A nanobody against a Paracoccaceae N-acetylmuramoyl-L-alanine amidase

The starting design was a nanobody (VHH) modelled against loops of an N-acetylmuramoyl-L-alanine amidase from Paracoccaceae. All structures and changes in binding described here were computed, and none was checked by experiment.

Target, possibly one domain of the enzyme: MIAFPSPNFSDRRGGALPSLIVIHYTAMASSAEARARLCAPEHEVSAHWLVSEAGQAEALVPEALRAWHAGAGAWAGITDVNSHSIGIELANTGSQPFPEPQMAALEDLLRGIMARWQIAPQGVIGHSDMAPLR

Starting nanobody: QVQLQESGGGLVQAGGSLRLSCAASGSTSIIYIFDWDRQAPGKQRELVATINLDGVAHYADSVKGRFTISRDNAKNTVYLQMNSLKPEDTAVYYCNAVTVDEGQYASKYWGQGTQVTVSS

In silico complex, binder last:
């Protein structure tokens, strides 16, 4: 685990605690480009974790705090997904398979997060974009 | 334990200015976030302004352009500069602080509040 602190965080609204884990992929050429975007204040986006193609898990925002990864919208009646979730970004162009080391690191990371916050497997959600070559 | 001491509240005429301060003491934990909330009589407590450790600030729409939040990390102190005050800004203003232990556990601390009254 390596820390790359992002300035893009706030307090979770309404005293919310993480009850969801949302998995995204970056749709960018490299983890270094994704890190630069997620850690630049002008982009106003972030995640708690970035997992590189080589399986390096990088901590960007403390899990207790609100990262800015889900945008506007709702899931299962929850309208502020950012306040209720942990966001994980997988470095991938969106047109390549997810490398084995990245998926192994993701599994380890998920087990840790689920144990820390008592999140059941049903609370781990992803977008259809997790499928390679859509 | 973090203790928060607010100051700077009072009575001011509409169009006037006040500067609130809130000093944190009692712990060497890093304060990741300071908030100012307010609660007017008969209303729910609302977030007014927030500032994180890196100086990134956000404001409620009702105060944008009139209020400025800032912090002095060396003094563990947060400020709220309130300009162009309106009677609708009358409320008890609360300072809040958030610390994070080892990236996994947040503790939130509240001040006792300071009254701001804006007369017409």
């Amino acid at each position: 685990m390596i820390a790359f602190p992002s300035p893009n965080f706030s307090d979770r609204r309404g005293g919310a605690l993480p009850s969801l884990i949302v998995i995204h992929y970056t749709a960018m050429a490299s983890s270094a480009e994704a890190r630069a975007r997620l850690c630049a204040p002008e982009h106003e986006v972030s995640a708690h974790w970035l997992v590189s193609e080589a399986g390096q898990a990088e901590a960007l925002v403390p899990e207790a705090l609100r990262a800015w990864h889900a945008g506007a919208g709702a899931w299962a009646g929850i309208t502020d997904v950012n306040s209720h979730s942990i966001g994980i970004e997988l470095a991938n162009t969106g047109s390549q398979p997810f490398p084995e080391p990245q998926m192994a690191a993701l599994e380890d990371l998920l087990r840790g997060i689920m144990a820390r916050w008592q999140i059941a497997p049903q609370g781990v959600i992803g977008h259809s974009d997790m499928a390679p070559l859509r | 334990q973090v203790q928060l001491q607010e100051s700077g509240g009072g009575l001011v005429q509409a169009g006037g200015s006040l500067r609130l301060s809130c000093a944190a003491s009692g712990s060497t934990s890093i304060i990741y976030i300071f908030d100012w909330d307010r609660q007017a009589p008969g209303k729910q407590r609302e977030l007014v302004a927030t500032i994180n450790l890196d100086g990134v600030a956000h404001y409620a729409d009702s105060v944008k352009g009139r209020f400025t939040i800032s912090r002095d990390n060396a003094k563990n102190t947060v400020y709220l500069q309130m300009n162009s005050l309106k009677p609708e800004d009358t409320a008890v203003y609360y300072c809040n602080a958030v610390t994070v232990d080892e990236g996994q556990y947040a503790s939130k601390y509240w001040g006792q509040g300071t009254q701001v009254t804006v007369s017409s």

Numbering runs sequentially along each chain, not by an antibody scheme. In CDR1, Tyr32 lay against target Phe9, Pro62 and Leu65, Ile33 covered target Phe9, Ser10 and Asp11, and Asp35 sat near the like charge of target Asp11. In CDR2, Asn52 hydrogen-bonded to the backbone of target Pro7 and Phe9, while Asp54 and His58 rested on target Pro7 and Trp68, respectively. In CDR3, Val100 met target Leu65, and Lys108 formed a salt bridge with target Asp11. Each mutant was made from, and compared with, the best nanobody so far, called the template.

1. Tyr32→Asn + Asp54→Leu. Tyr32 had touched target Phe9, Pro62 and Leu65, and Asp54 had touched target Pro7. The mutant ranked far worse and could not be placed reliably on the target. A small polar amide probably covered that hydrophobic patch poorly, although the two mutations were not separated here.

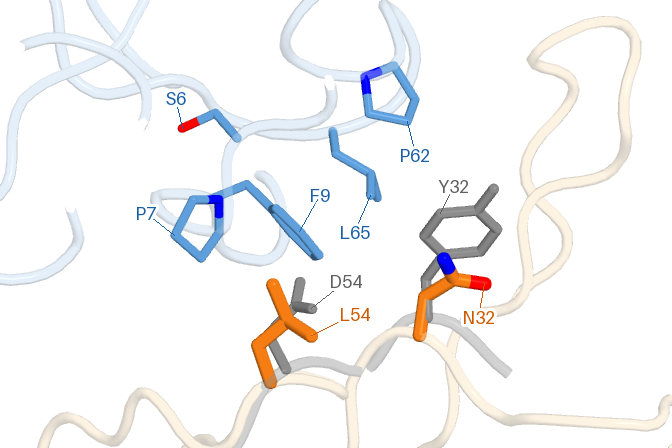
Tyr32→Asn + Asp54→Leu near target Pro7, Phe9, Pro62 and Leu65, with old side chains gray, new ones orange and target residues blue. These views use one predicted model apiece and draw its polar contacts as dashes; the discussion ignores those that don't recur across predictions.

2. Ile33→Trp + Asn52→Phe + Gln104→Tyr. Ile33 had covered target Phe9 through Asp11, Asn52 had bonded to the target backbone, and Gln104 had grazed target Ala64 and Trp117. This mutant scored far below the template, with no dependable binding position. Phenylalanine cannot make asparagine's side-chain hydrogen bonds, and the added bulk may have crowded target Phe9.

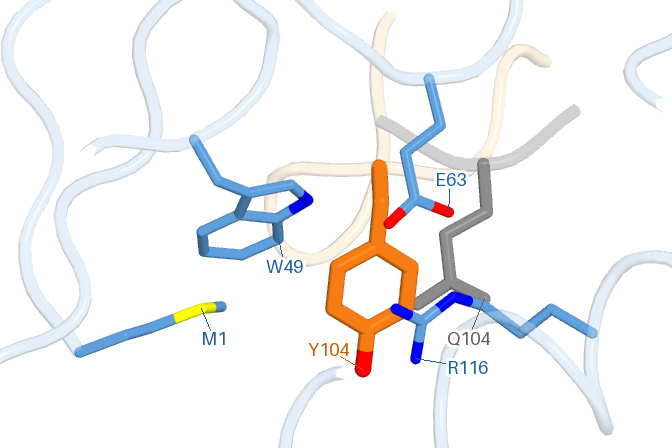
Gln104→Tyr with target Met1, Trp49, Glu63 and Arg116.

3. Tyr32→Trp + Val56→Trp + Val98→His. Tyr32 had occupied the hydrophobic patch, while Val56 had brushed target Pro7 and Trp68, and Val98 target Asp11 and Leu65. The mutations were predicted to weaken binding greatly, and the docking became uncertain. All three enlarged a side chain, so crowding was plausible.

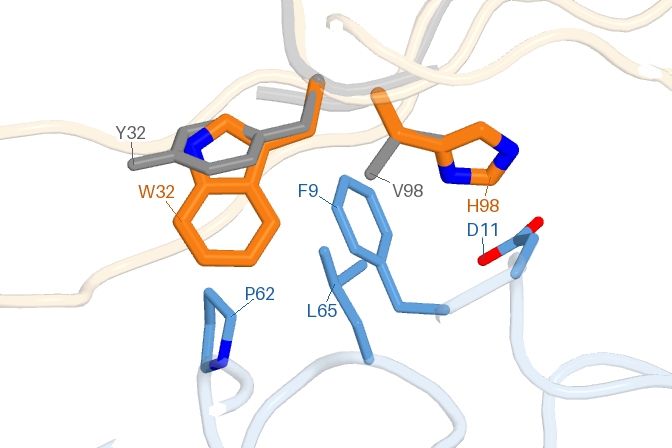
Tyr32→Trp + Val98→His, overlaid on the template's pose, with target Phe9, Asp11, Pro62 and Leu65.

4. Asp54→Leu + His58→Lys. The old residues had rested on target Pro7 and Trp68, respectively. The mutant ranked better and became the template. Leu54 kept the Pro7 contact, and Lys58 stayed against Trp68 while adding a salt bridge to target Glu44. A nonpolar neighbour for proline and a new charge pair could both have helped. Leucine's acceptance here pointed to Tyr32→Asn as the likelier problem in mutant 1.

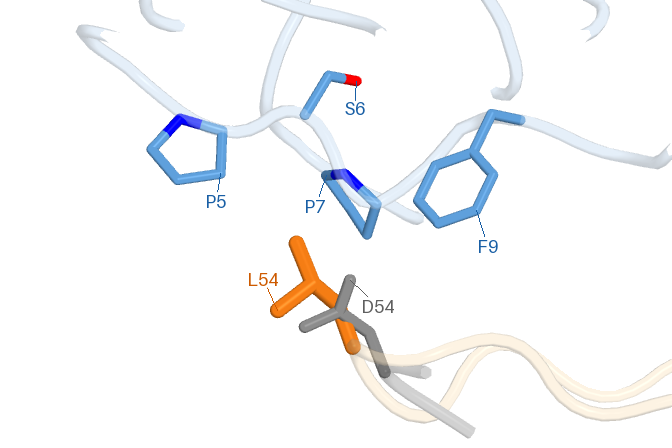
Asp54→Leu beside target Pro5, Ser6, Pro7 and Phe9.

5. Leu54→Phe + Ala106→Met + Lys108→Arg. Leu54 had touched target Pro7, Ala106 had skimmed target Ala64, and Lys108 had paired with target Asp11. This combination scored above the template and replaced it. Phe54 reached both Pro7 and Phe9 of the target, and Met106 lightly met target Arg12 and Ala64. Arg108 kept its salt bridge, though near the like charge of target Arg13. That arginine now formed salt bridges with binder Asp35 and Asp37 and lay against binder Leu47. The wider aromatic contact and new charge pairs probably contributed, but no single mutation could be credited.

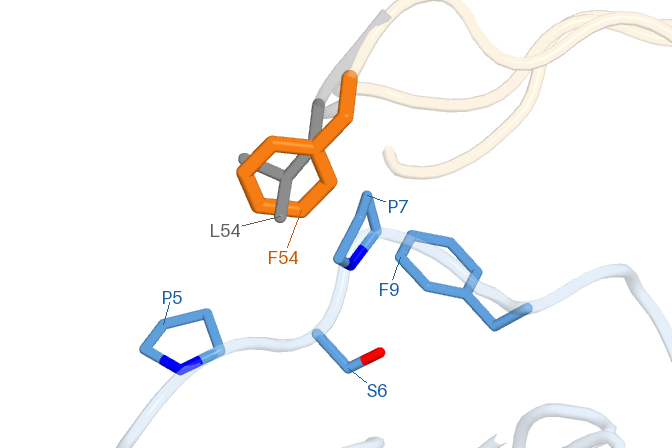
Leu54→Phe beside target Pro5, Ser6, Pro7 and Phe9.

6. Ile33→Val + Leu53→Ile. Ile33 had contacted target Phe9, Ser10 and Asp11, whereas Leu53 had only grazed target Phe9. The pair was predicted to strengthen binding and was carried forward as the template. Val33 kept Phe9 and Asp11 but released Ser10, and Ile53 remained peripheral. Binder Leu47 and Lys58 gained contact with target Trp75, and Val56 with target Trp68, while Tyr32 left target Pro62. The smaller valine may have let the nanobody settle toward the tryptophans.

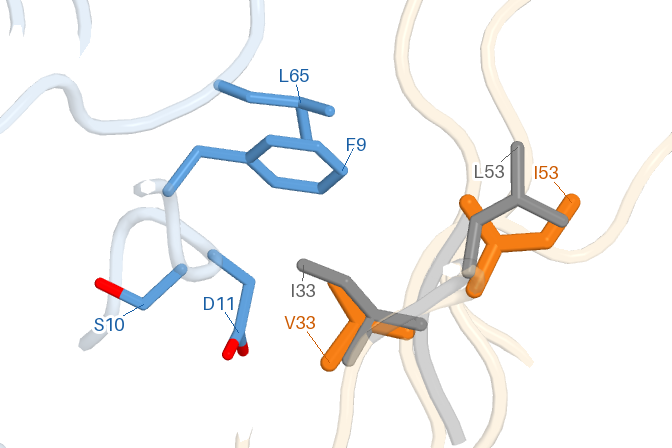
Ile33→Val + Leu53→Ile with target Phe9, Ser10, Asp11 and Leu65.

7. Asp35→Asn + Ile53→Met + Phe54→His. Asp35 had paired with target Arg13 while close to target Asp11, Ile53 had brushed target Phe9, and Phe54 had covered target Pro7 and Phe9. The mutant ranked far worse, and its placement was unreliable. Neutralising Asp35 would relieve a repulsion but also forfeit a salt bridge, and the more polar histidine probably suited those rings less well.

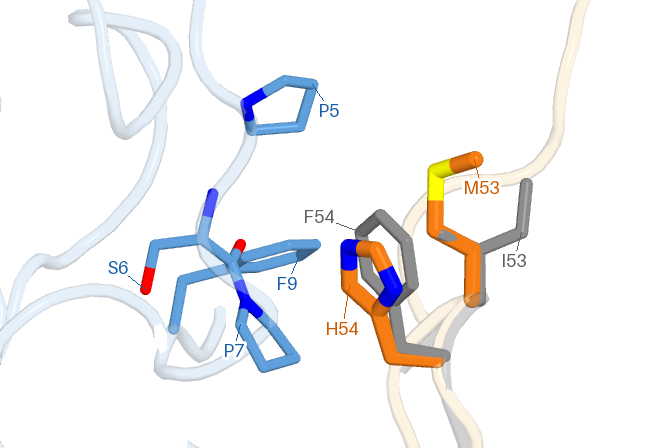
Phe54→His + Ile53→Met, overlaid on the template's pose, with target Pro5, Ser6, Pro7 and Phe9.

8. Asn52→Tyr + Arg108→Asp. Asn52 had bonded to the backbone of target Pro7 and Phe9. Arg108 had paired with target Asp11 and bonded to the backbone of target Arg12. The mutant scored far below the template, without a credible binding mode. Tyrosine probably could not reproduce the short amide's bonds, and aspartate would repel target Asp11.

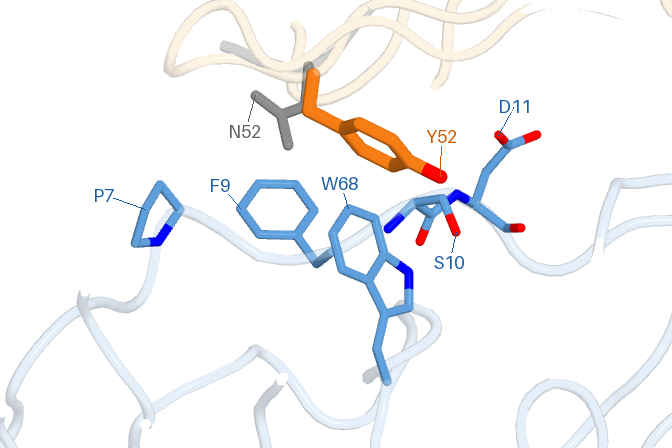
Asn52→Tyr, overlaid on the template's pose, with target Pro7, Phe9, Ser10, Asp11 and Trp68.

9. Tyr59→Val + Asn96→Glu. The old residues had made only glancing contact with target Trp75 and Arg13, respectively. Binding was predicted to weaken greatly. Val59 had no lasting contact, and Glu96 lay near the like charge of target Asp11. Binder Asp35 and Asp37 lost their bridges to Arg13, and Val33 lost Asp11. Another acid in this already acidic region may have disrupted the pairing.

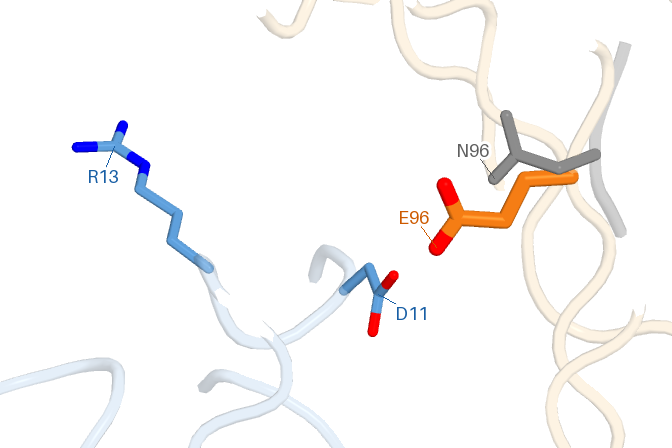
Asn96→Glu with target Asp11 and Arg13.

10. Gly103→Leu + Met106→Ala. Gly103 had skimmed target Pro62, Glu63 and Ala64, and Met106 target Arg12 and Ala64. The mutant ranked worse. Leu103 found no steady partner, and Ala106 grazed only Ala64. Binder Gln104 gained a hydrogen bond to the backbone of target Glu63, and Tyr105 met target Trp117, but Asp35, Asp37 and Leu47 all lost target Arg13. The new CDR3 contacts apparently did not make up for that loss.

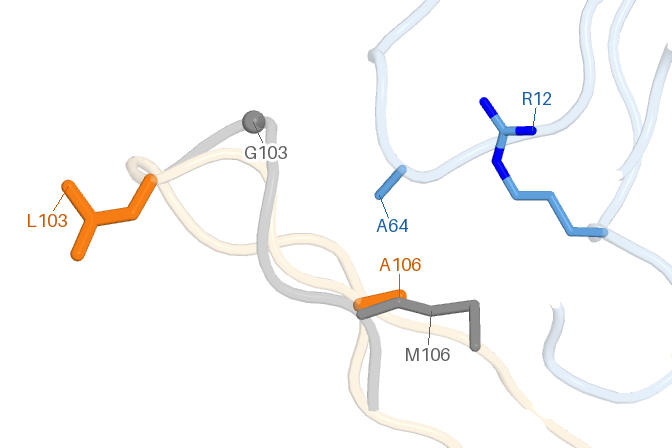
Met106→Ala + Gly103→Leu with target Arg12 and Ala64.

11. Asn52→Leu + Phe54→Lys. Both old residues had engaged target Pro7 and Phe9, Asn52 through the target's backbone. The mutant scored far below the template and had no well-defined placement. Leucine is close to asparagine in size but lacks its amide, suggesting that hydrogen bonding mattered, although a charged lysine beside the nonpolar rings could also have been responsible.

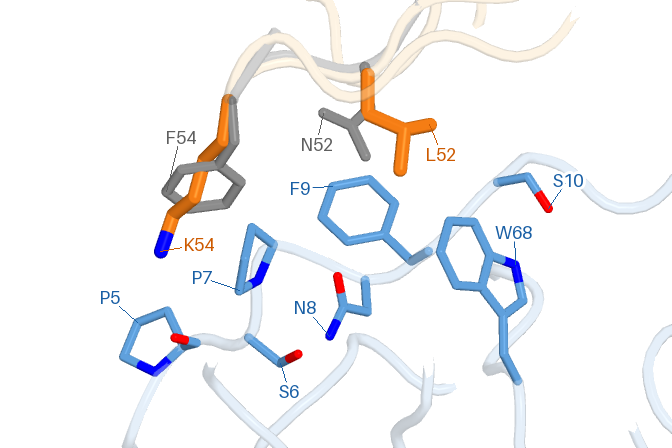
Asn52→Leu + Phe54→Lys, overlaid on the template's pose, with target Pro5 through Ser10 and Trp68.

12. Thr50→Phe + Asn96→Phe + Gly103→Arg. Thr50 had rested on target Trp75, Asn96 had brushed target Arg13, and Gly103 had skimmed target Pro62 through Ala64. These mutations were predicted to weaken binding. Phe50 met target Ser10 and Trp68 instead, Phe96 lay against target Asp11, and Arg103 made no persistent contact. Binder Met106 and Arg108 gained target Ala64 and Gly15, respectively, but the Arg13 salt bridges and Val33's contact with Asp11 disappeared. The added rings may have displaced the charged loop.

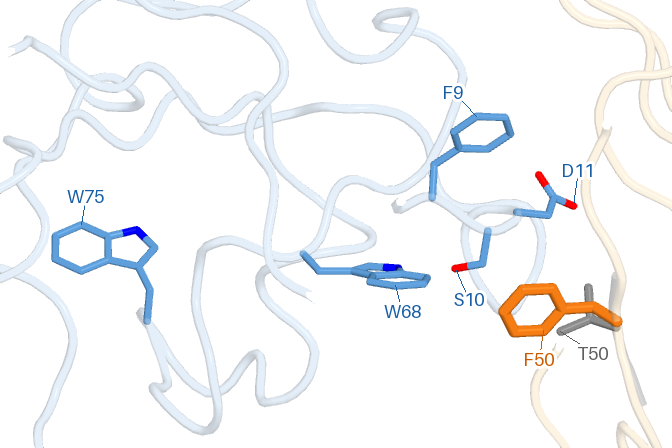
Thr50→Phe with target Phe9, Ser10, Asp11, Trp68 and Trp75.

13. Gly103→Pro + Tyr105→Val + Met106→Ile. Gly103 and Met106 had lightly touched target Ala64 and nearby residues, while Tyr105 had had no regular partner. The mutant ranked far worse. Pro103 grazed target Ala64 and Trp117, Val105 stayed unengaged, and Ile106 sat against Ala64. The nanobody shifted, losing the Arg13 salt bridges and Val33's contact with target Asp11. Proline and two β-branched residues may have constrained CDR3 unfavourably.

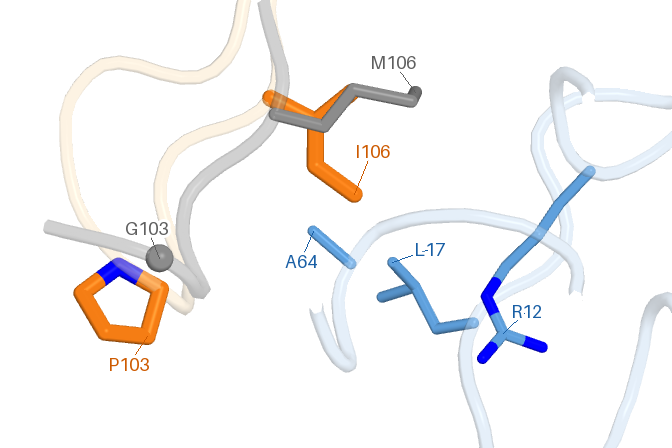
Gly103→Pro + Met106→Ile with target Arg12, Leu17 and Ala64.

14. Tyr59→Leu + Val100→Phe. Tyr59 had brushed target Trp75, and Val100 had fitted against target Ala64 and Leu65. The pair scored far below the template, leaving the docking uncertain. Phenylalanine may have been too large for valine's space, though a cost from losing Tyr59 could not be excluded.

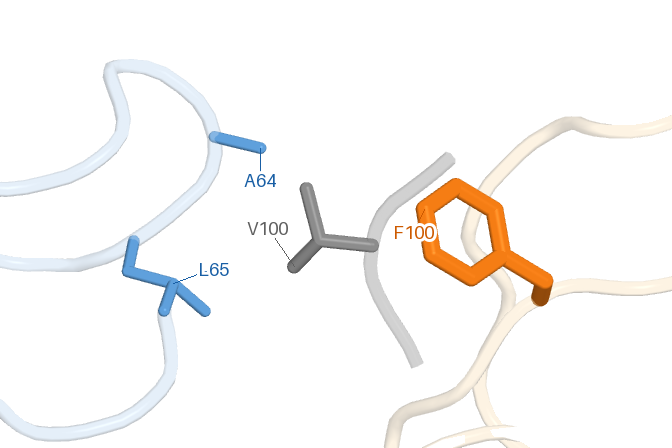
Val100→Phe, overlaid on the template's pose, with target Ala64 and Leu65.

15. Tyr105→Arg + Arg108→Ile. Tyr105 had lacked a steady contact, whereas Arg108 had held target Asp11 and the backbone of target Arg12. A large weakening of binding was predicted, and no trustworthy arrangement emerged. Isoleucine can make neither polar interaction, which made it the likelier cause.

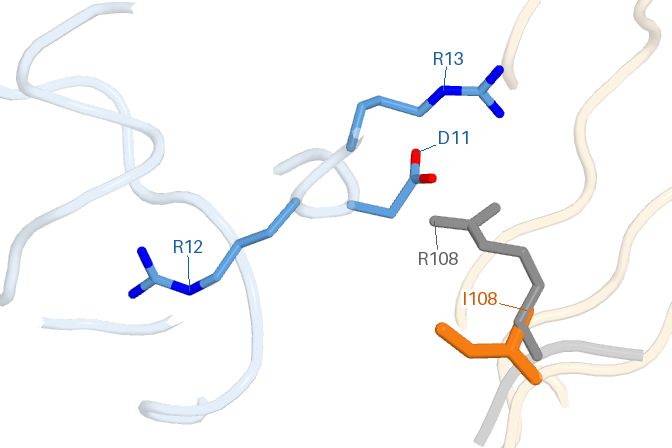
Arg108→Ile, overlaid on the template's pose, with target Asp11, Arg12 and Arg13.

16. Tyr32→Phe + Phe54→Val. Tyr32 had lain against target Phe9 and Leu65, and Phe54 against target Pro7 and Phe9. The mutant ranked far worse and could not be docked with confidence. Valine probably covered too little of the two rings. Tyrosine's hydroxyl may also have mattered, but the contacts did not show why.

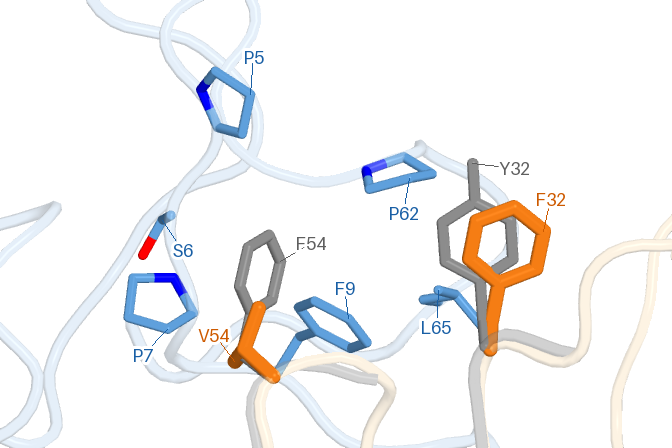
Phe54→Val + Tyr32→Phe, overlaid on the template's pose, with target Pro5, Ser6, Pro7, Phe9, Pro62 and Leu65.

17. Tyr32→Lys + Tyr59→Phe. Tyr32 had contacted target Phe9 and Leu65, and Tyr59 had grazed target Trp75. This mutant scored far below the template, with its position unresolved. Putting a charge against the hydrophobic patch seemed a likelier cause than removing a peripheral hydroxyl.

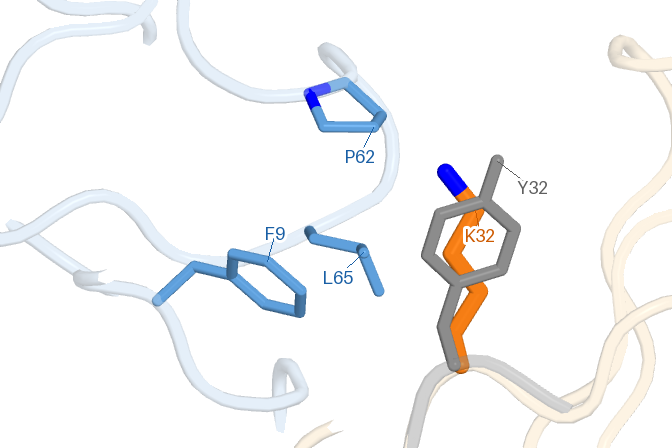
Tyr32→Lys, overlaid on the template's pose, with target Phe9, Pro62 and Leu65.

Mutant 6 was the best design overall. It ranked far better than the start, had a confidently predicted interface, and carried Ile33→Val + Leu53→Ile + Asp54→Phe + His58→Lys + Ala106→Met + Lys108→Arg.

Final nanobody: QVQLQESGGGLVQAGGSLRLSCAASGSTSIIYVFDWDRQAPGKQRELVATINIFGVAKYADSVKGRFTISRDNAKNTVYLQMNSLKPEDTAVYYCNAVTVDEGQYMSRYWGQGTQVTVSS

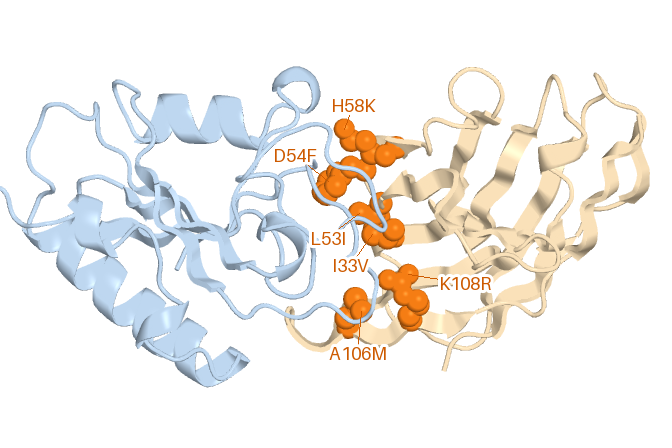
The whole final complex, with the target pale blue, the binder pale orange and side chains that differ from the start as orange spheres.

The predictions favoured a binder that gripped the target loop from Pro7 to Arg13. Its nonpolar end was best served by binder Tyr32, a compact Val33 and an aromatic Phe54, with Asn52 supplying hydrogen bonds to the target backbone. Its charged end called for complementary partners: binder Arg108 for target Asp11, and binder Asp35 and Asp37 for target Arg13.

Around that loop, the preferred design placed small Val98 and Val100 against target Asp11 and the Ala64–Leu65 pair, respectively. Binder Leu47, Thr50, Val56 and Lys58 together covered target Trp68 and Trp75, with the lysine also reaching target Glu44.

The predictions argued against replacing binder Tyr32 or Asn52, putting a polar or small residue at 54, removing the positive charge at 108, or adding an acid near target Asp11. Bulky additions within the interface also fared poorly, as did every mutant that replaced binder Tyr59 or Gly103, despite their light contacts. Because mutations always came in groups, these preferences remained inferences about individual positions.